Fitting a nanobody to the helices and loops of CheW

Nonpolar side chains and charged groups lie close together on this face of CheW, a chemotaxis protein from Gammaproteobacteria. A binder had to cover leucines, prolines and a tryptophan while accommodating nearby carboxylates and exposed backbone. Every structure and effect described here was computed rather than measured.

The target sequence was: MDRRTYKGRQKEKKKVLRRSGKAPVLHCMLVPTEPEPLLLPTSVMAEVIDFQPPRPTEDAPPWLLGEVDWENRQVPVFSFGALINGTEVGDIPKRARIMILKSLTDSTRVPYLGLLMSDLPRPVQIEQSDLVETGDDKKSLGVFSHVRFEKENAIIPDMDRLAHLVTHATFGALPITRLDA

The starting nanobody, numbered sequentially rather than by an antibody scheme, was: QVQLQESGGGLVQAGGSLRLSCATSTHVLELYPIAWFRQAPGKEREFVAVLNLGGTNTDYANSVKNRFTISRDNAKNTVYLQMNSLKPEDTAVYYCAAVTGPRRGYRSSGYSNWGQGTQVTVSS

Backbone model:
Amino acid sequence: MDRRTYKGRQKEKKKVLRRSGKAPVLHCMLVPTEPEPLLLPTSVMAEVIDFQPPRPTEDAPPWLLGEVDWENRQVPVFSFGALINGTEVGDIPKRARIMILKSLTDSTRVPYLGLLMSDLPRPVQIEQSDLVETGDDKKSLGVFSHVRFEKENAIIPDMDRLAHLVTHATFGALPITRLDA
Amino acid sequence: QVQLQESGGGLVQAGGSLRLSCATSTHVLELYPIAWFRQAPGKEREFVAVLNLGGTNTDYANSVKNRFTISRDNAKNTVYLQMNSLKPEDTAVYYCAAVTGPRRGYRSSGYSNWGQGTQVTVSS
Repeated sequence: MDRRTYKGRQKEKKKVLRRSGKAPVLHCMLVPTEPEPLLLPTSVMAEVIDFQPPRPTEDAPPWLLGEVDWENRQVPVFSFGALINGTEVGDIPKRARIMILKSLTDSTRVPYLGLLMSDLPRPVQIEQSDLVETGDDKKSLGVFSHVRFEKENAIIPDMDRLAHLVTHATFGALPITRLDA
Repeated sequence: QVQLQESGGGLVQAGGSLRLSCATSTHVLELYPIAWFRQAPGKEREFVAVLNLGGTNTDYANSVKNRFTISRDNAKNTVYLQMNSLKPEDTAVYYCAAVTGPRRGYRSSGYSNWGQGTQVTVSS
């Protein structure tokens, strides 16, 4: 009785290549704002500071709160919720903070933005494959997309659009004279 | 300098319609919500309607709900107030304004520099 065991090809298991443990992981901040938290790359954050009342600008849009002093700069502070929902900025939450963001454009006029937060942001690490786009992302002012990861809903903001709006409102919007008041 | 220019007023019989226009200077619709106000003779200026910055949220005074519609045309930098089923009580000068300030809401007392407005007269 001749044994003719013939080894089949088993290359499938050898194709499990040594992948490094460096699958793409996004280092982000979950930023407490209205209507949903924002999801931002940690790299766009310069600093989180305690809330200090911004100095208002006459005739500013409702979503632009004014300027704060930071690192010898005057940084414009805005409310994402007021911008998106068109609502008034309500009472400032007791645990409010300001996130200083780096402008992603090459604009030298507004190199930093202040984002009003209702509380401290939370660092998260996200594999991009776990990030699921949700909602119908029509061209919405200041929103790049709505997303879900794990059981969290969040908004990825359009940072270039937000920087543009803040710059325009700060420097180019409405010089109102009172000559005929 | 911001310019808001109202137009489209006129004389109309009760039950009729008019469309008002608020022409804005460049970038105003990009930055500001736009509201309509009106002032009847001998009365305070009152809120009529508002269109928020993204153009998705509107609000109306109770006296005009379901009769008036606010809208915009971004290509023309213009906000419209479509007024249907007009009544003599709608007779007023109508004004548009850019909404300012974080806590102003829709109160006329927080605004200055009103233009000439556009007269709407509804005959009985």

The binder's CDR1 lay against the target's helix around L165 and its loop from D59 to W63. CDR2 reached target W63, N85 and L141, while CDR3 ran from D59 across to D91. Each mutant was built on the best design so far and compared with it.

Once Y32→L + V99→N was made, the predicted interaction was severely undermined. No reliable pose emerged. In CDR1, Y32 had hydrogen bonded to the backbone of target D59 and rested on P61, whereas V99 in CDR3 had only grazed P61 and P62. Leucine lacks a hydroxyl for that bond, although either replacement could have been responsible.

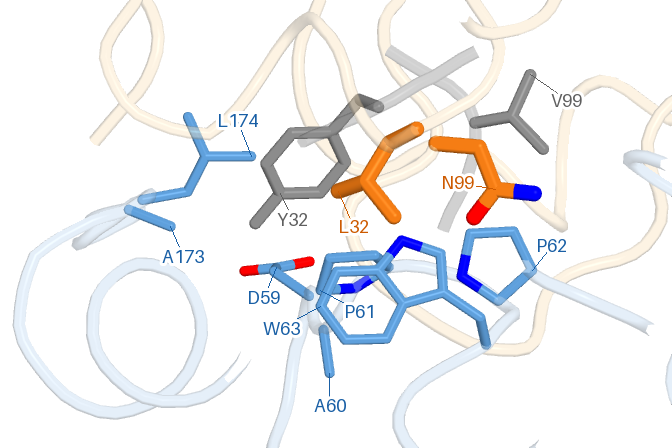
Y32→L + V99→N laid onto the earlier pose near target D59, P61 and P62, with old side chains gray, new ones orange and target residues blue. Each close-up shows one of several predicted models, with close polar atoms joined by dashes; some don't hold up in repeat predictions, and the text doesn't count them.

The predicted effect of L31→E on binding was strongly negative. This CDR1 leucine had nestled against target L165, H168 and A169 while its backbone bonded to W63. The mutant could not be placed with confidence, probably because burying a carboxylate on this largely nonpolar patch costs it its water.

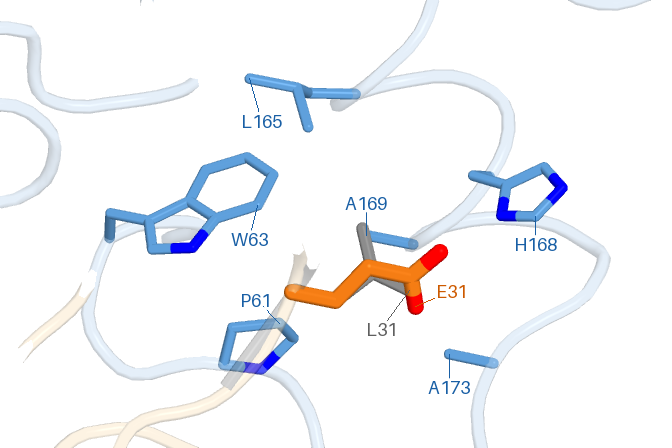
L31→E laid onto the earlier pose near target W63, L165, H168 and A169.

Following L31→I + N52→D, the modelled complex showed greatly impaired binding. Its arrangement was uncertain. Isoleucine is nonpolar but branches closer to the backbone, so it may have fitted the target helix poorly. Aspartate, however, also introduced charge where CDR2's N52 had met target G86.

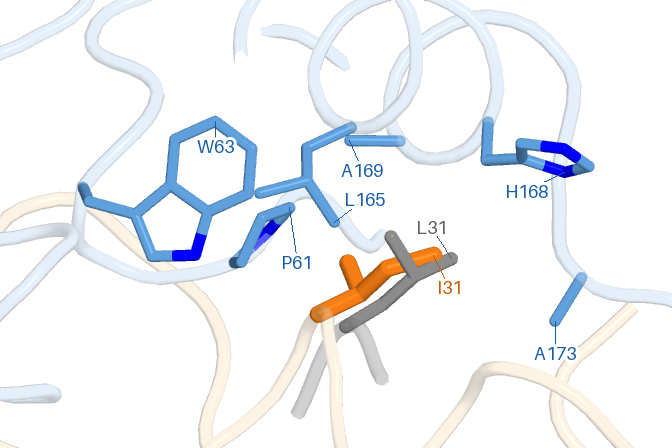
L31→I beside target W63, L165, H168 and A169.

Predicted affinity for P102→L + G105→N stayed about the same. In CDR3, P102 had lain against target L65 and V89, pairing backbones with V89, and the backbone of G105 had bonded to E88. The new residues made only glancing contacts, but binder R104 gained packing and a backbone hydrogen bond with E88, perhaps compensating. The starting design was kept.

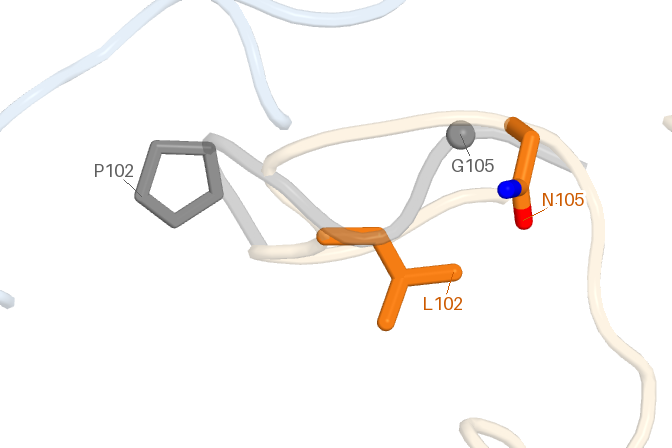
P102→L + G105→N, with the old binder laid onto the new pose and no target residue close enough to draw.

With V99→A + S108→P, computed binding fell sharply. No dependable pose was found. V99 had only brushed the target's prolines and S108 had no lasting contact, so the contacts offered little explanation. A smaller side chain or a backbone-restricting proline might have reshaped CDR3.

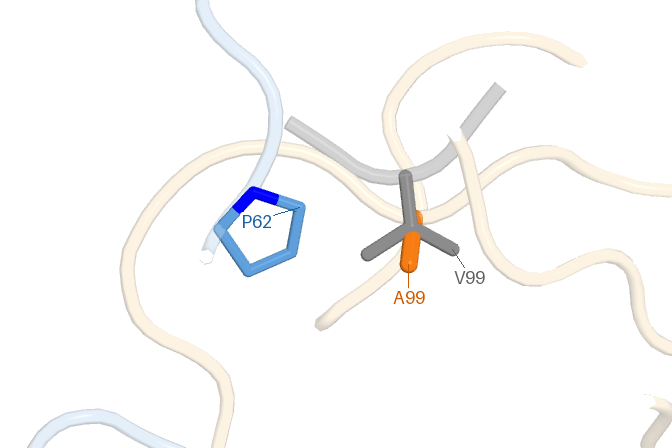
V99→A beside target P62.

The Y32→L + N57→S mutant was expected to be far less able to bind. Its position on the target was unresolved. Besides removing the tyrosine that met target D59 and P61, it shortened CDR2's N57, which had bonded to the backbone of target N85. Either loss could have mattered.

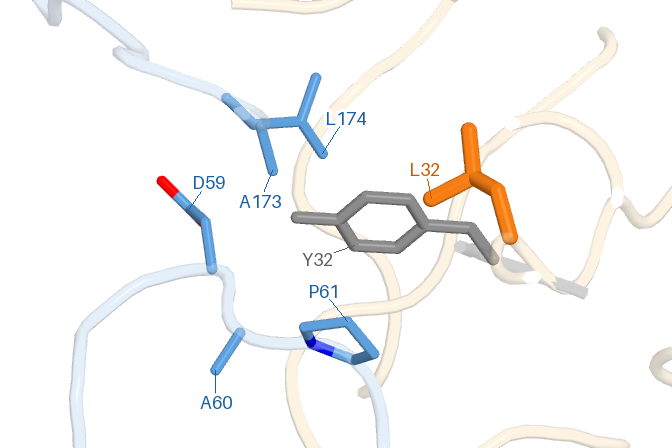
Y32→L laid onto the earlier pose near target D59, A60 and P61.

Once R103→G was made, the modelled interaction was essentially preserved. The CDR3 arginine had formed a salt bridge with target D91 and a hydrogen bond to the G90 backbone, while glycine merely skimmed E88. Binder E30 also lost its salt bridge to target R161 and its contact with L165. Such bridges may add little when water competes for the charges. The replacement was not adopted.

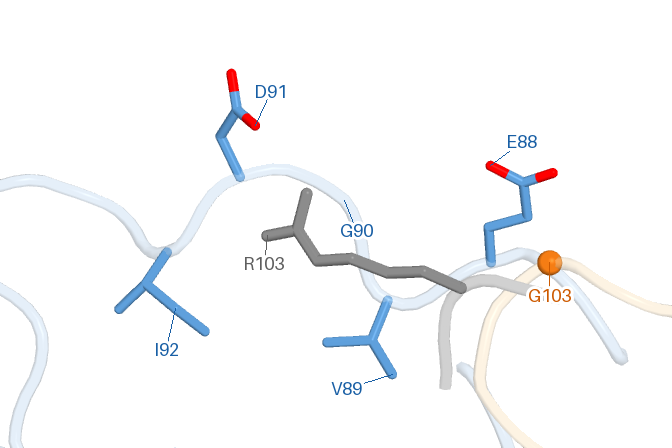
R103→G beside the target loop from E88 to I92.

The computed effect of Y32→R + R104→S was markedly negative. There was no trustworthy pose to inspect. R104 in CDR3 had scarcely reached target E88, making the tyrosine the likelier loss. Arginine can donate hydrogen bonds but may not have matched the ring's fit on target P61.

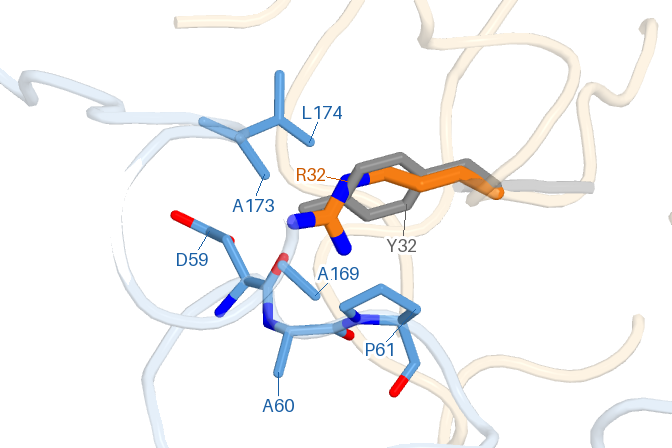
Y32→R laid onto the earlier pose near target D59, A60 and P61.

Following T100→I + Y106→L, the complex showed improved predicted binding. Both residues lay in CDR3. I100 kept threonine's contact with target D59 and also reached T177 and L179, while position 106 exchanged a light touch on G86 for one on T87. Added nonpolar contact was a plausible cause, though neither replacement was tested alone. The pair was carried forward.

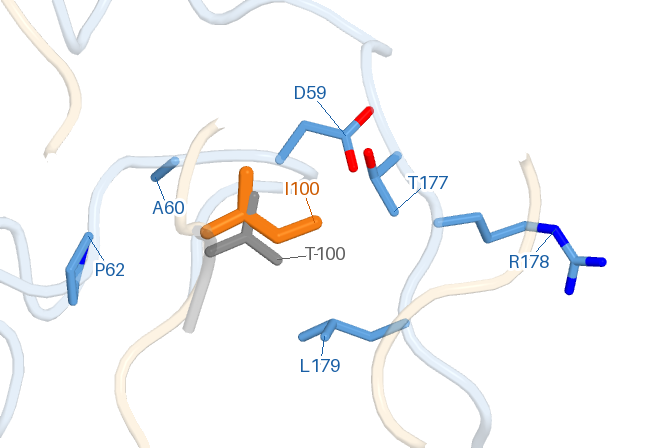
T100→I beside target D59, T177 and L179.

Predicted affinity for T56→G went up. This CDR2 position made no steady contact before or after, so the interface did not explain the gain. Glycine may have let the loop turn with less strain. It joined the best design so far.

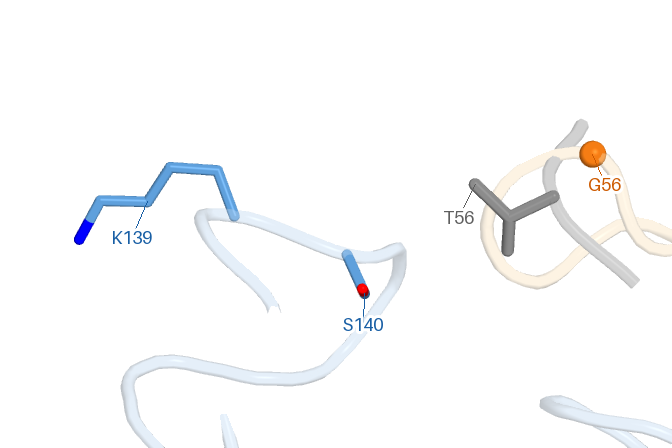
T56→G near target K139 and S140.

With V28→I + L53→E, modelled binding dropped steeply. The mutant found no convincing pose. V28 in CDR1 had no regular target contact, but L53 in CDR2 had pressed against target W63 and L141. Placing a charge against these hydrophobic residues was the more probable cause.

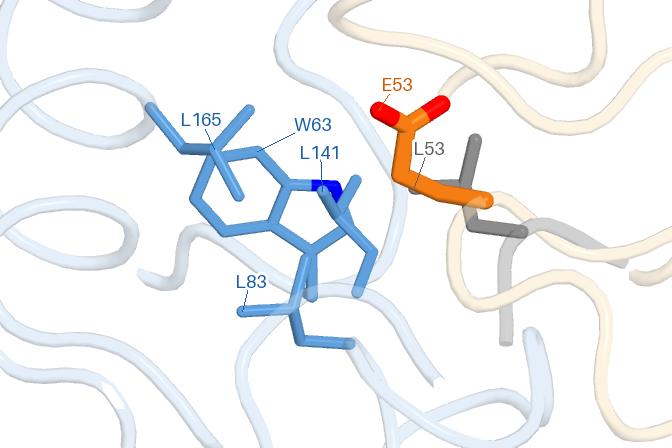
L53→E beside target W63, L83, L141 and L165.

The Y32→K + N52→Q mutant was predicted to be much less able to bind. Its placement was again unreliable. Lysine offered a flexible, charged chain where the ring had covered target P61, and glutamine lengthened a residue that now only brushed target N85, G86 and T87. Their effects could not be separated.

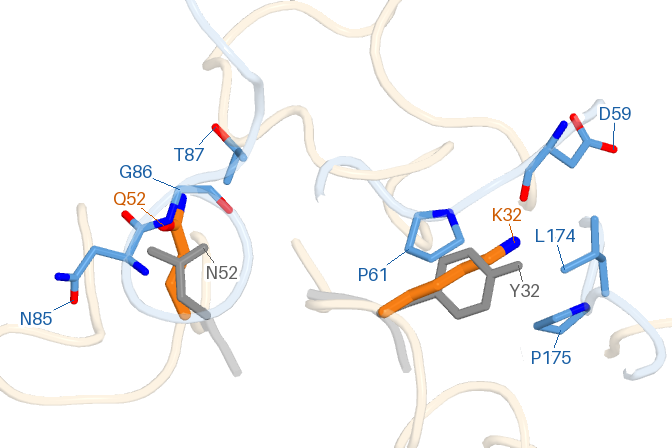
Y32→K + N52→Q laid onto the earlier pose near target D59, P61 and N85 to T87.

Once G54→I was made, the computed interaction was greatly weakened. The CDR2 glycine had just grazed target L141, whereas isoleucine contacted L83, I84 and L141. The binder shifted, bringing framework V2 and Q3 against target I176, T177 and L179, but parting H27 from target G172, and V99 and L106 from target T87. The added bulk apparently displaced the binder, so new hydrophobic contact did not mean a better fit.

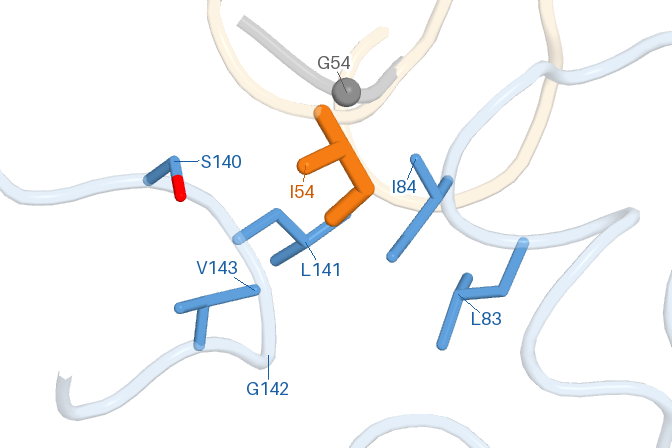
G54→I beside target L83, I84 and L141.

The expected effect of N57→D + G101→Y was heavily negative. No pose could be trusted. N57 had hydrogen bonded to target N85, and the backbone of G101 in CDR3 had paired with that of target A60. Aspartate lacks the amide donor and tyrosine could have crowded the backbone pairing, so both were suspect.

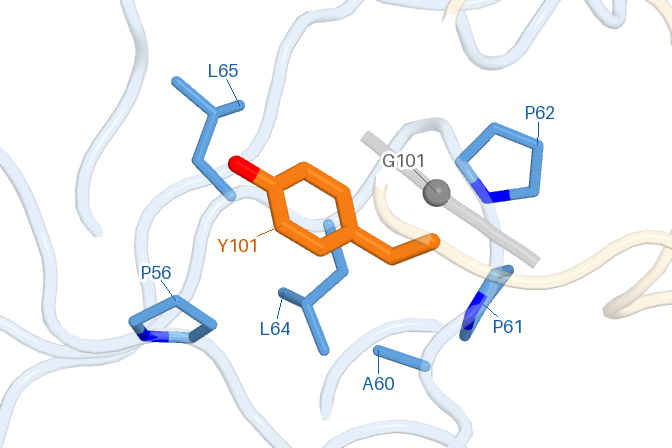
G101→Y beside target P56, A60, P62 and L65.

Following R103→G + Y111→S, the modelled complex showed stronger binding. By now R103 only skimmed target E88. In a shifted pose, G103 made backbone hydrogen bonds with target P62 and V89, and binder N52 bonded to the backbones of L83 and I84. V99 and L106 left target T87, with L106 settling on G86. CDR3 position 111 had no steady contact in either form. Glycine probably allowed a closer approach, but since it had been neutral earlier, the gain may have needed S111 or the intervening replacements. Both were retained.

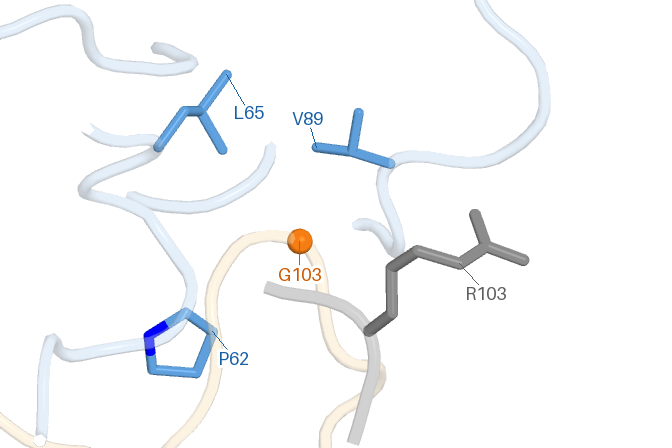
R103→G near target P62, L65 and V89, with the old binder laid onto the new pose.

Predicted affinity for H27→F + G105→N went down substantially. In CDR1, F27 added target H168 to the existing G172 contact, and N105 turned a faint touch on target E88 into packing and a hydrogen bond. However, binder G103 lost its backbone bond to target V89, which may have outweighed those gains. G105→N had also appeared in a neutral pair, leaving the blame uncertain.

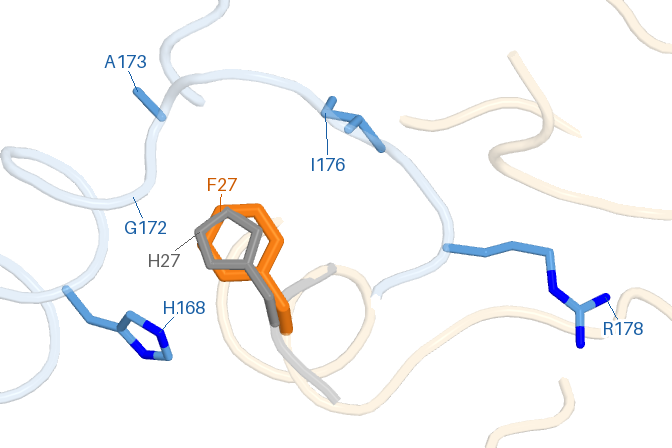
H27→F beside target H168, G172 and A173.

With I100→A + S111→M, computed binding declined severely. Like isoleucine at this stage, alanine contacted target D59, and position 111 still made no steady contact. Yet the pose moved, breaking the bonds from binder N52 to target L83 and I84 and from binder G103 to target P62. Either size change might have disturbed how CDR3 was seated.

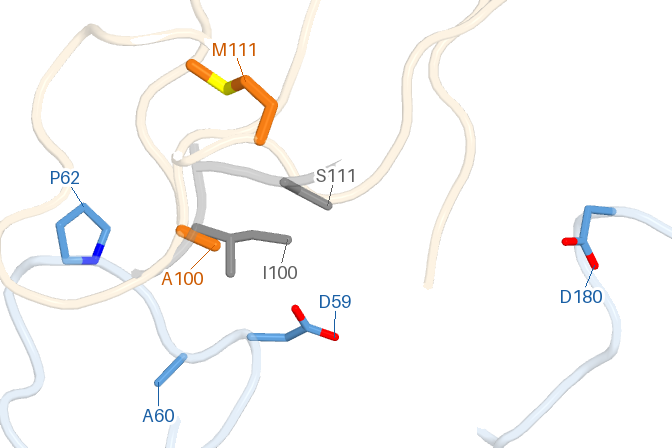
I100→A + S111→M near target D59, A60, P62 and D180.

The Y32→H mutant was expected to leave the nanobody far less able to bind. Histidine kept a ring on target P61 but lost the bond to the D59 backbone. As the pose shifted, binder G103 let go of target P62 and V89, and L106 left target G86. This lone replacement suggested that the tyrosine's ring and the reach of its hydroxyl worked together, consistent with the leucine, arginine and lysine mutants.

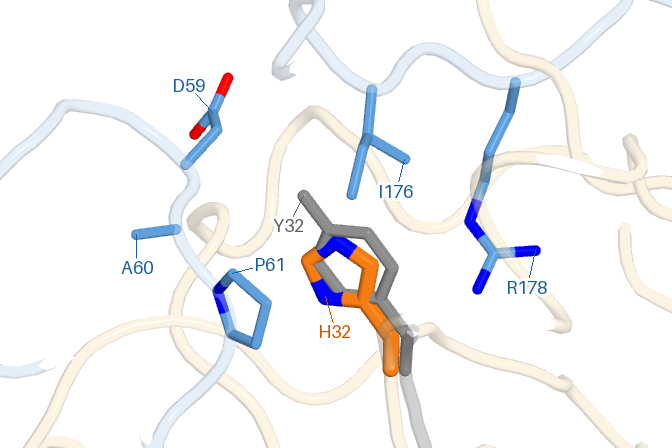
Y32→H beside target D59, A60 and P61.

The best design overall carried T56→G + T100→I + R103→G + Y106→L + Y111→S. It had a confidently modelled interface and was predicted to bind far better than the starting nanobody.

Its sequence was: QVQLQESGGGLVQAGGSLRLSCATSTHVLELYPIAWFRQAPGKEREFVAVLNLGGGNTDYANSVKNRFTISRDNAKNTVYLQMNSLKPEDTAVYYCAAVIGPGRGLRSSGSSNWGQGTQVTVSS

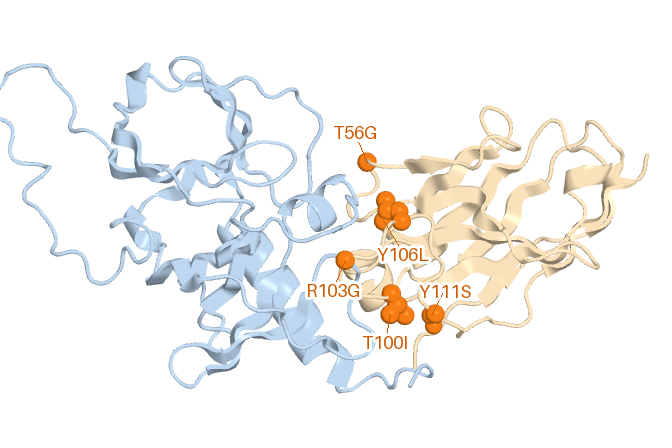
The final complex, with the target pale blue, the binder pale orange and side chains differing from the start as orange spheres.

For this target, the predictions favored nonpolar cover combined with hydrogen bonds to exposed backbone. On the binder, that meant leucine at 31 against target L165, H168 and A169, tyrosine at 32 for D59 and P61, and leucine at 53 against W63, L83 and L141. Binder N52 supplied an amide for the target's L83 and I84 backbones, while glycines at 101 and 103 paired with A60, P62 and V89. Glycine was also favored at 54 and 56. I100, L106 and S111 belonged to the preferred combination, though their separate contributions were unresolved. The salt bridge to target D91 appeared dispensable. The predictions argued against charge on the hydrophobic patches, replacing Y32, adding bulk at 54, and gaining side-chain contacts at the expense of backbone pairing.